Substitutions in a minibinder against a Tse2 ADP-ribosyltransferase toxin domain-containing protein

The target was a Tse2 ADP-ribosyltransferase toxin domain-containing protein from Cyanobacteriota, or possibly one domain of it.

Target sequence: MKKTPVDLYRRGSANSPKMDNVRPNKDVAVYENNDELWVMETVGGESPGGISTFSKLGKGKNWWKLDANTEIPVEVELINDHSYHWLWKPRHNMPLSKYKAALTSIANSFKKVS

Starting binder sequence: QTPAEQLRILQQIYRSLEAYLRQLIAAYQAGGGTDDEADKFDALNPEAFRKRARQFRRQLRRLRREIRRLQQ

Predicted complex (target, then binder):
Amino acid sequence: MKKTPVDLYRRGSANSPKMDNVRPNKDVAVYENNDELWVMETVGGESPGGISTFSKLGKGKNWWKLDANTEIPVEVELINDHSYHWLWKPRHNMPLSKYKAALTSIANSFKKVS
Amino acid sequence: QTPAEQLRILQQIYRSLEAYLRQLIAAYQAGGGTDDEADKFDALNPEAFRKRARQFRRQLRRLRREIRRLQQ
């Protein structure tokens, strides 16, 4: 069972870390298959490789914190692709709804800190 | 998936990624970035921007190669 190795932060709204606010072909590669949207895995999580979190707290309001040692959903892999940037890469191609559901499950473990 | 379906899918992704890369470069050159969350964390960091742009270009090259293969 994989767990997060460091505290992670994400700027969202007053009410949500917006982990499931997935922008097609900006956050992750997306295509249409059989009238359904799917996410496409990229090699090594290279951009656009998944939803972003950061191991440093940023400026401003609406930052949310995920404590280290949080269980990572099986659908995704957490990758530190550079500096303080940690992305939540899909482990394989899947329906966008399944990827969003996995991110929603982790979003429930975030706490607002600013 | 048939080769024709694969080609359509890859072309769709290619166009979307190319459009977004152009948008990202324009925002960086203007010095303001976008309201996009992923762009804000290191928007003004030249090294992070270059790495992200390089990664997008690498993905576009991979897609183009596969698109060419399927067109033959």

Binding was never measured, and all structures and outcomes described here are computational predictions.

1. After substitution of aspartate 42 to phenylalanine in binder helix 2, the predicted affinity was much higher. Asp42 had only grazed target His82, whereas Phe42 packed against target His85. Binder Glu37 also gained contact with target Phe54 and Trp63, and binder Ala48 with target His82. A ring probably suited this aromatic surface better than a small, charged side chain. The variant became the parent sequence.

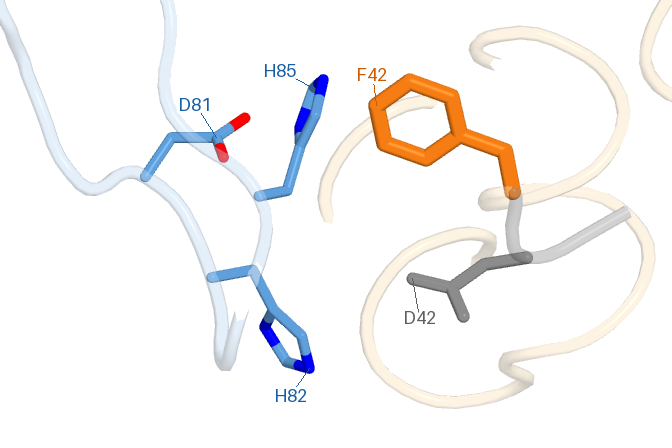
Aspartate 42 to phenylalanine, with the old side chain in gray, the new one in orange and target Asp81, His82 and His85 in blue. Throughout, dashed lines are the polar contacts of just the one model drawn; the text goes by what most predictions agree on, which may be fewer bonds.

2. The variant with alanine 48 to leucine, in helix 3, was predicted to bind more loosely than the parent sequence. Ala48 had rested on target His82, while Leu48 met target Phe54 and Tyr84 in a shifted pose, and binder Glu37 lost its packing against target Arg11 and Phe54. The added bulk may have displaced the binder. Ala48 was retained.

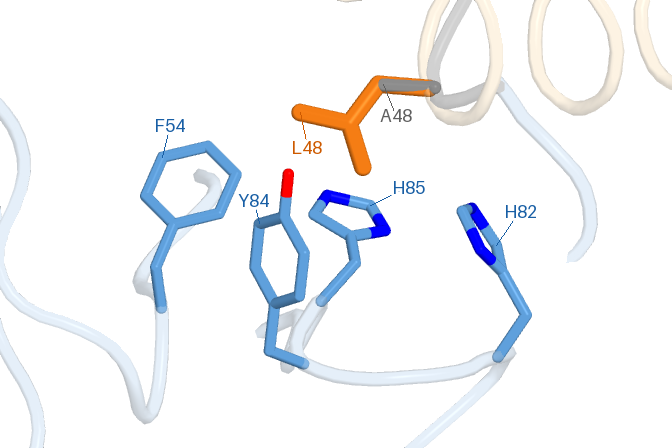
Alanine 48 to leucine near target Phe54, His82, Tyr84 and His85, with the old binder overlaid on the new pose.

3. For predicted binding, aspartate 39 to glutamine in helix 2 was very harmful. Asp39 had formed a salt bridge with target Arg23, but Gln39 found no lasting partner. The binder moved, and its Asp36 also lost Arg23, which paired with binder Asp35 instead. A negative charge at position 39 apparently helped to orient the binder against this loop, and Asp39 was kept.

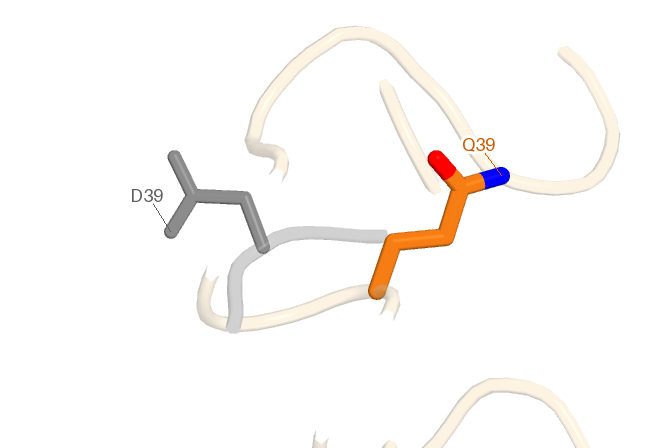
Aspartate 39 to glutamine, overlaid on the new pose, with no target residue close enough to draw.

4. After substitution of glutamate 37 to leucine in helix 2, the computed affinity was much lower. Both side chains lay against target Arg11, Phe54 and Trp63, but only glutamate could form the salt bridge with Arg11. Since the packing survived, the missing charge was the likely cause. The parent sequence was unchanged.

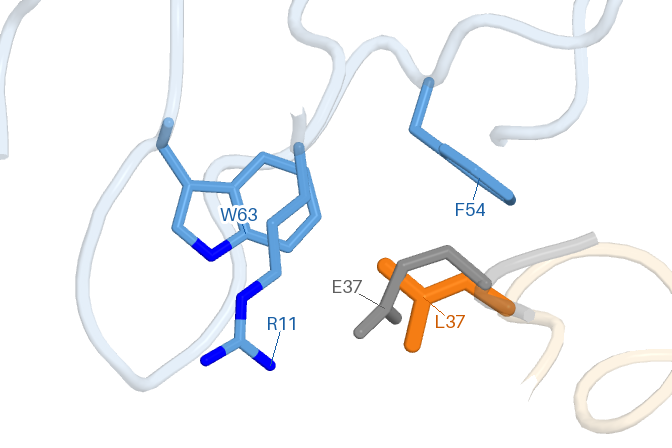
Glutamate 37 to leucine beside target Arg11, Phe54 and Trp63.

5. With phenylalanine 42 to valine, the binder was expected to be far looser than the parent sequence. Val42 did not maintain the contact with target His85, the pose changed, and binder Glu37 lost its salt bridge to target Arg11. Valine was probably too short to stand in for the ring, so Phe42 stayed.

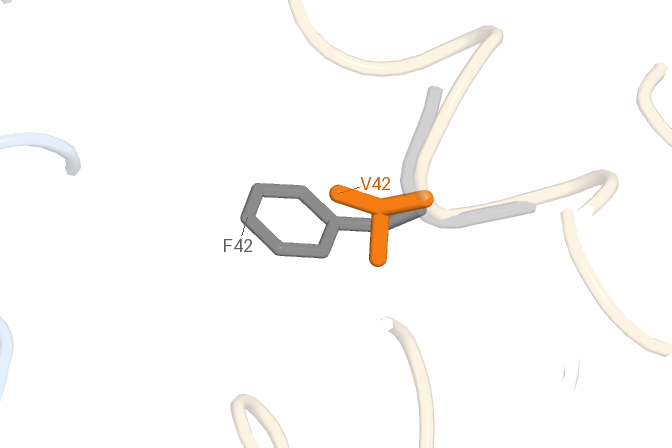
Phenylalanine 42 to valine, overlaid on the new pose, with no target residue within drawing range.

6. For modelled binding, isoleucine 9 to alanine in helix 1 was essentially inconsequential. Ile9 had leaned on target Tyr31, and Ala9 made no persistent contact, which suggested that this packing contributed little. The substitution was not carried forward.

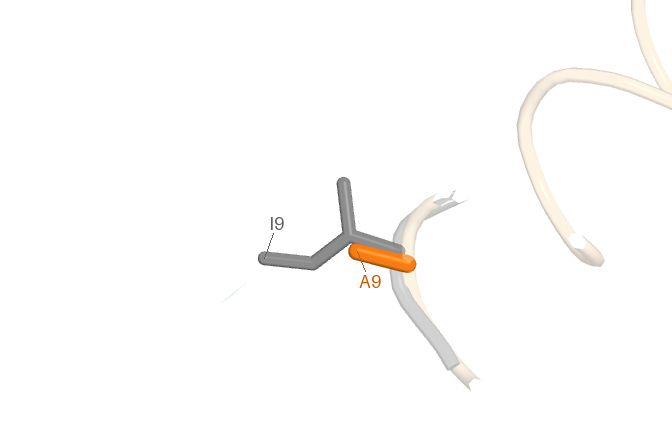
Isoleucine 9 to alanine, overlaid on the new pose, with no target residue near enough to show.

7. After the substitutions isoleucine 13 to histidine, aspartate 39 to asparagine and alanine 48 to leucine, the predicted affinity was much lower. His13, in helix 1, kept the contacts of Ile13 with target Tyr31 and Met40. Neutral Asn39 lost the salt bridge to target Arg23, and Leu48 only brushed target His82 and Ser83. The result agreed with variants 2 and 3, although no single substitution could be held responsible. None was kept.

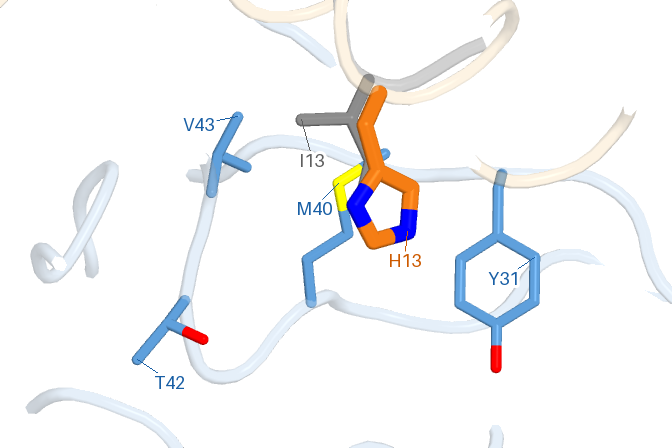
Isoleucine 13 to histidine, overlaid on the new pose, with target Tyr31, Met40, Thr42 and Val43.

8. The variant combining glutamate 37 to leucine, lysine 40 to proline and lysine 51 to arginine was predicted to bind less tightly than the parent sequence. In a shifted pose, Leu37 left target Arg11, Phe54 and Trp63. Pro40 took up the two aromatic residues, whereas Lys40 had sat near the like charge of target Arg11. In helix 3, Arg51 exchanged the hydrogen bond to the target Asp81 backbone for packing against target His82. Both the lost acid and a proline within helix 2 may have contributed, and the variant was set aside.

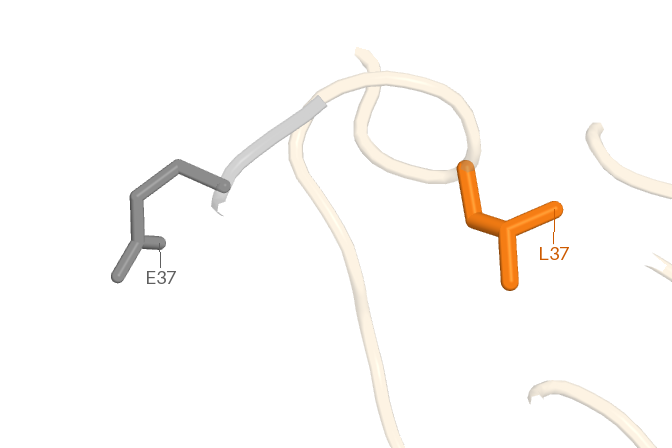
Glutamate 37 to leucine, overlaid on the new pose, with no target residue close enough to appear.

9. For predicted binding, the combination of alanine 38 to lysine, alanine 48 to glutamine and arginine 62 to isoleucine was very harmful. In the parent sequence, Ala38 in helix 2 skimmed target Ser52 and Phe54, while Ala48 and Arg62 in helix 3 met target His82 and Gly44, respectively. The variant could not be placed reliably on the target, so its contacts offered no explanation. It was discarded.

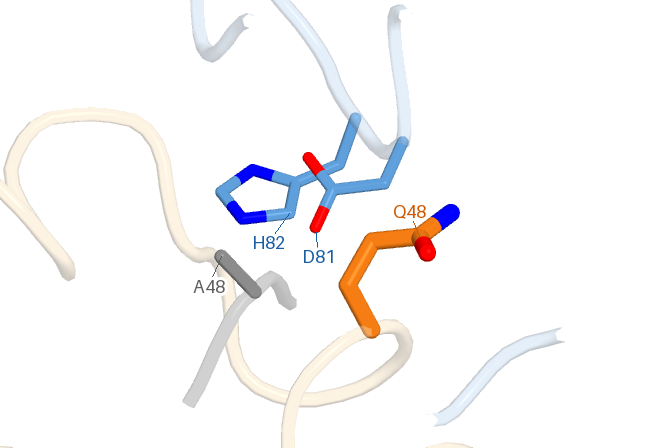
Alanine 48 to glutamine with target Asp81 and His82.

10. After substitution of phenylalanine 42 to leucine, the modelled affinity was much lower. Like valine, leucine failed to hold target His85, and new contacts from binder Arg52 and Phe56 to target Ser47 did not compensate. Hydrophobicity alone seemed insufficient without the reach or flat face of the ring. Phe42 was again retained.

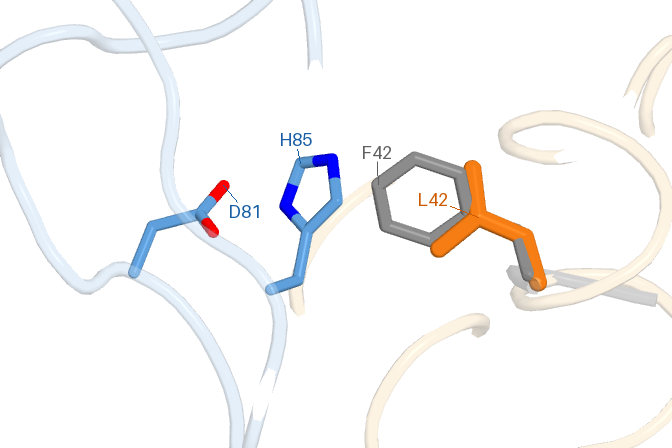
Phenylalanine 42 to leucine with target Asp81 and His85.

11. With arginine 62 to leucine, predicted binding was on par with the parent sequence. Arg62 had touched target Gly44, whereas Leu62 had no stable partner, and binder Gln59 lost its hydrogen bond to the target Val43 backbone. These contacts appeared dispensable. The parent sequence was kept.

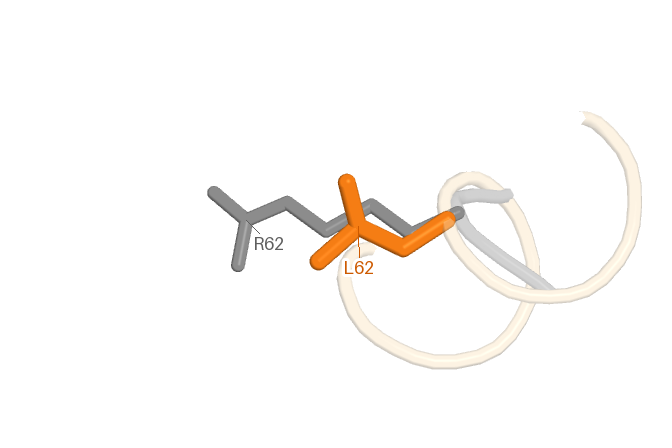
Arginine 62 to leucine, overlaid on the new pose, with no target residue near enough to draw.

12. For computed binding, the combination of isoleucine 13 to valine, tyrosine 20 to arginine and lysine 40 to leucine was beneficial. Val13 preserved the packing against target Tyr31 and Met40. In helix 1, Tyr20 had met only target Lys26, but Arg20 lay along target Asn25, Lys26, Val28 and Ala29 and hydrogen-bonded to the target backbone at Lys26, Asp27 and Pro48. Leu40 made no regular contact but removed a positive charge near target Arg11. Broader loop coverage or reduced repulsion may have outweighed the loss of the salt bridge between binder Asp39 and target Arg23. The individual effects were not separated, and all three substitutions entered the parent sequence.

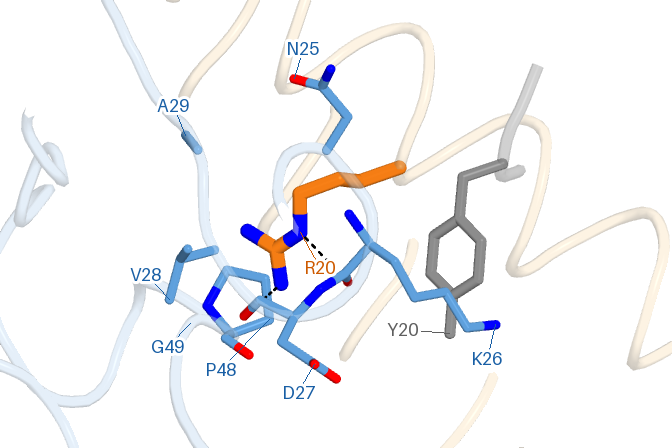
Tyrosine 20 to arginine with target Asn25 through Ala29, Pro48 and Gly49.

13. After the substitutions alanine 38 to serine, leucine 44 to isoleucine and glutamine 59 to lysine, the expected affinity was much lower. Ser38, like alanine, made only glancing contacts, and neither residue at position 44 in helix 2 engaged the target steadily. Lys59 in helix 3 packed against target Glu46, which Gln59 had merely grazed. Binder Arg20 and Gln23 lost hydrogen bonds to the target backbone at Asp27 and Asn25, and binder Asp36 lost a salt bridge to target Lys26. These indirect losses may have mattered, but could not be traced to one substitution. The variant was dropped.

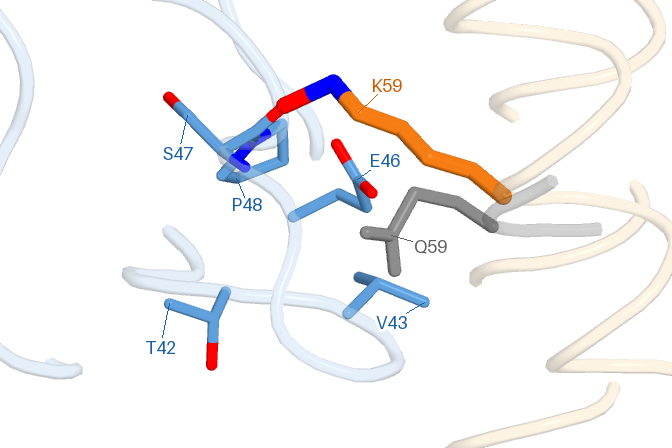
Glutamine 59 to lysine with target Thr42, Val43, Glu46, Ser47 and Pro48.

14. The variant with arginine 52 to lysine, in helix 3, was predicted to bind about as tightly as the parent sequence. Lys52 preserved the salt bridge to target Asp81 and added a hydrogen bond to the target Pro48 backbone. Either basic residue seemed adequate, and Arg52 remained.

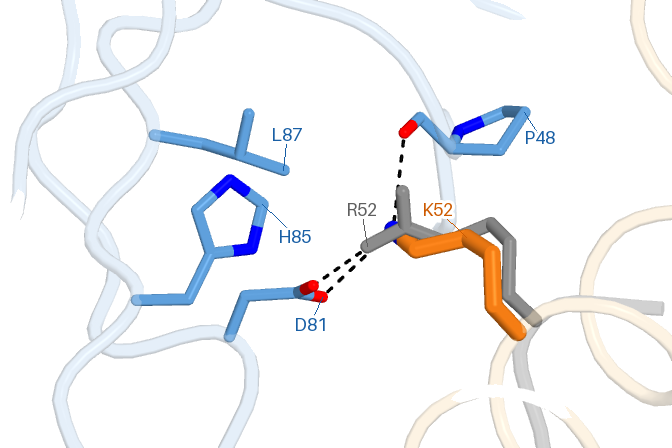
Arginine 52 to lysine with target Pro48, Asp81, His85 and Leu87.

15. For modelled binding, alanine 48 to arginine was very harmful. Arg48 gave up the packing against target His82 and scarcely reached target Tyr84. In helix 1, binder Ser16 and Arg20 lost hydrogen bonds to the target backbone at Val30 and Asp27. As with leucine, a larger side chain apparently disturbed the fit well beyond its own site. Ala48 was kept.

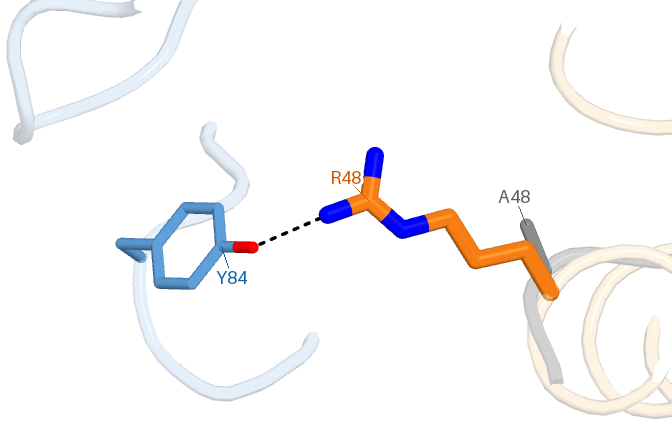
Alanine 48 to arginine, overlaid on the new pose, with target Tyr84.

16. After substitution of arginine 20 to methionine, the predicted affinity was higher. Met20 lacked the hydrogen bonds of arginine, but lay along the whole target segment from Asn25 to Ala29, and its backbone hydrogen-bonded to that of Asn25. A flexible, uncharged side chain may have fitted this lysine-bearing loop better than a charged arginine or a rigid tyrosine. The substitution was adopted.

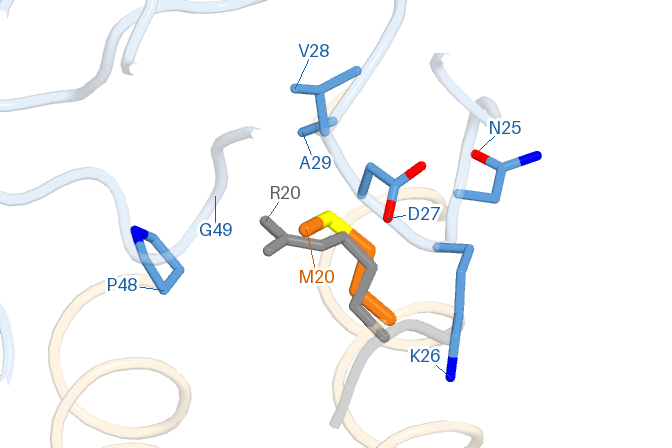
Arginine 20 to methionine with target Asn25 through Ala29, Pro48 and Gly49.

Variant 16 was the best design overall, with a confidently modelled interface and much better predicted binding than the starting binder. It differed from that binder by Val13, Met20, Leu40 and Phe42.

Final binder sequence: QTPAEQLRILQQVYRSLEAMLRQLIAAYQAGGGTDDEADLFFALNPEAFRKRARQFRRQLRRLRREIRRLQQ

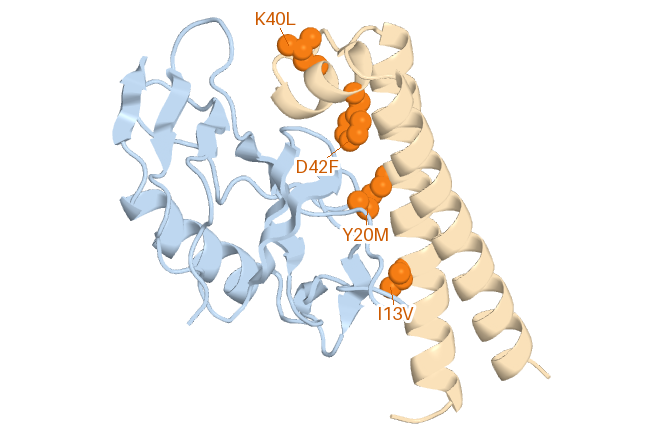
The final complex, with the target in pale blue, the binder in pale orange and side chains that differ from the start as orange spheres.

In helix 2, the predictions favored an aromatic ring at binder position 42 against target His85, next to binder Phe41 on the same aromatic surface. They also favored acids at positions 37 and 39, the first paired with target Arg11 and the second with target Arg23 or, in the final model, Lys26. In helix 1, methionine was preferred at position 20 along the target Asn25 to Ala29 loop, while isoleucine or valine at position 13 covered target Tyr31 and Met40. In helix 3, the models favored a small residue at position 48 against target His82 and accepted either arginine or lysine at position 52 opposite target Asp81. Binder positions 9 and 62 tolerated the loss of their contacts. The predictions argued against aliphatic or acidic residues at position 42, neutral residues at positions 37 and 39, and bulk at position 48.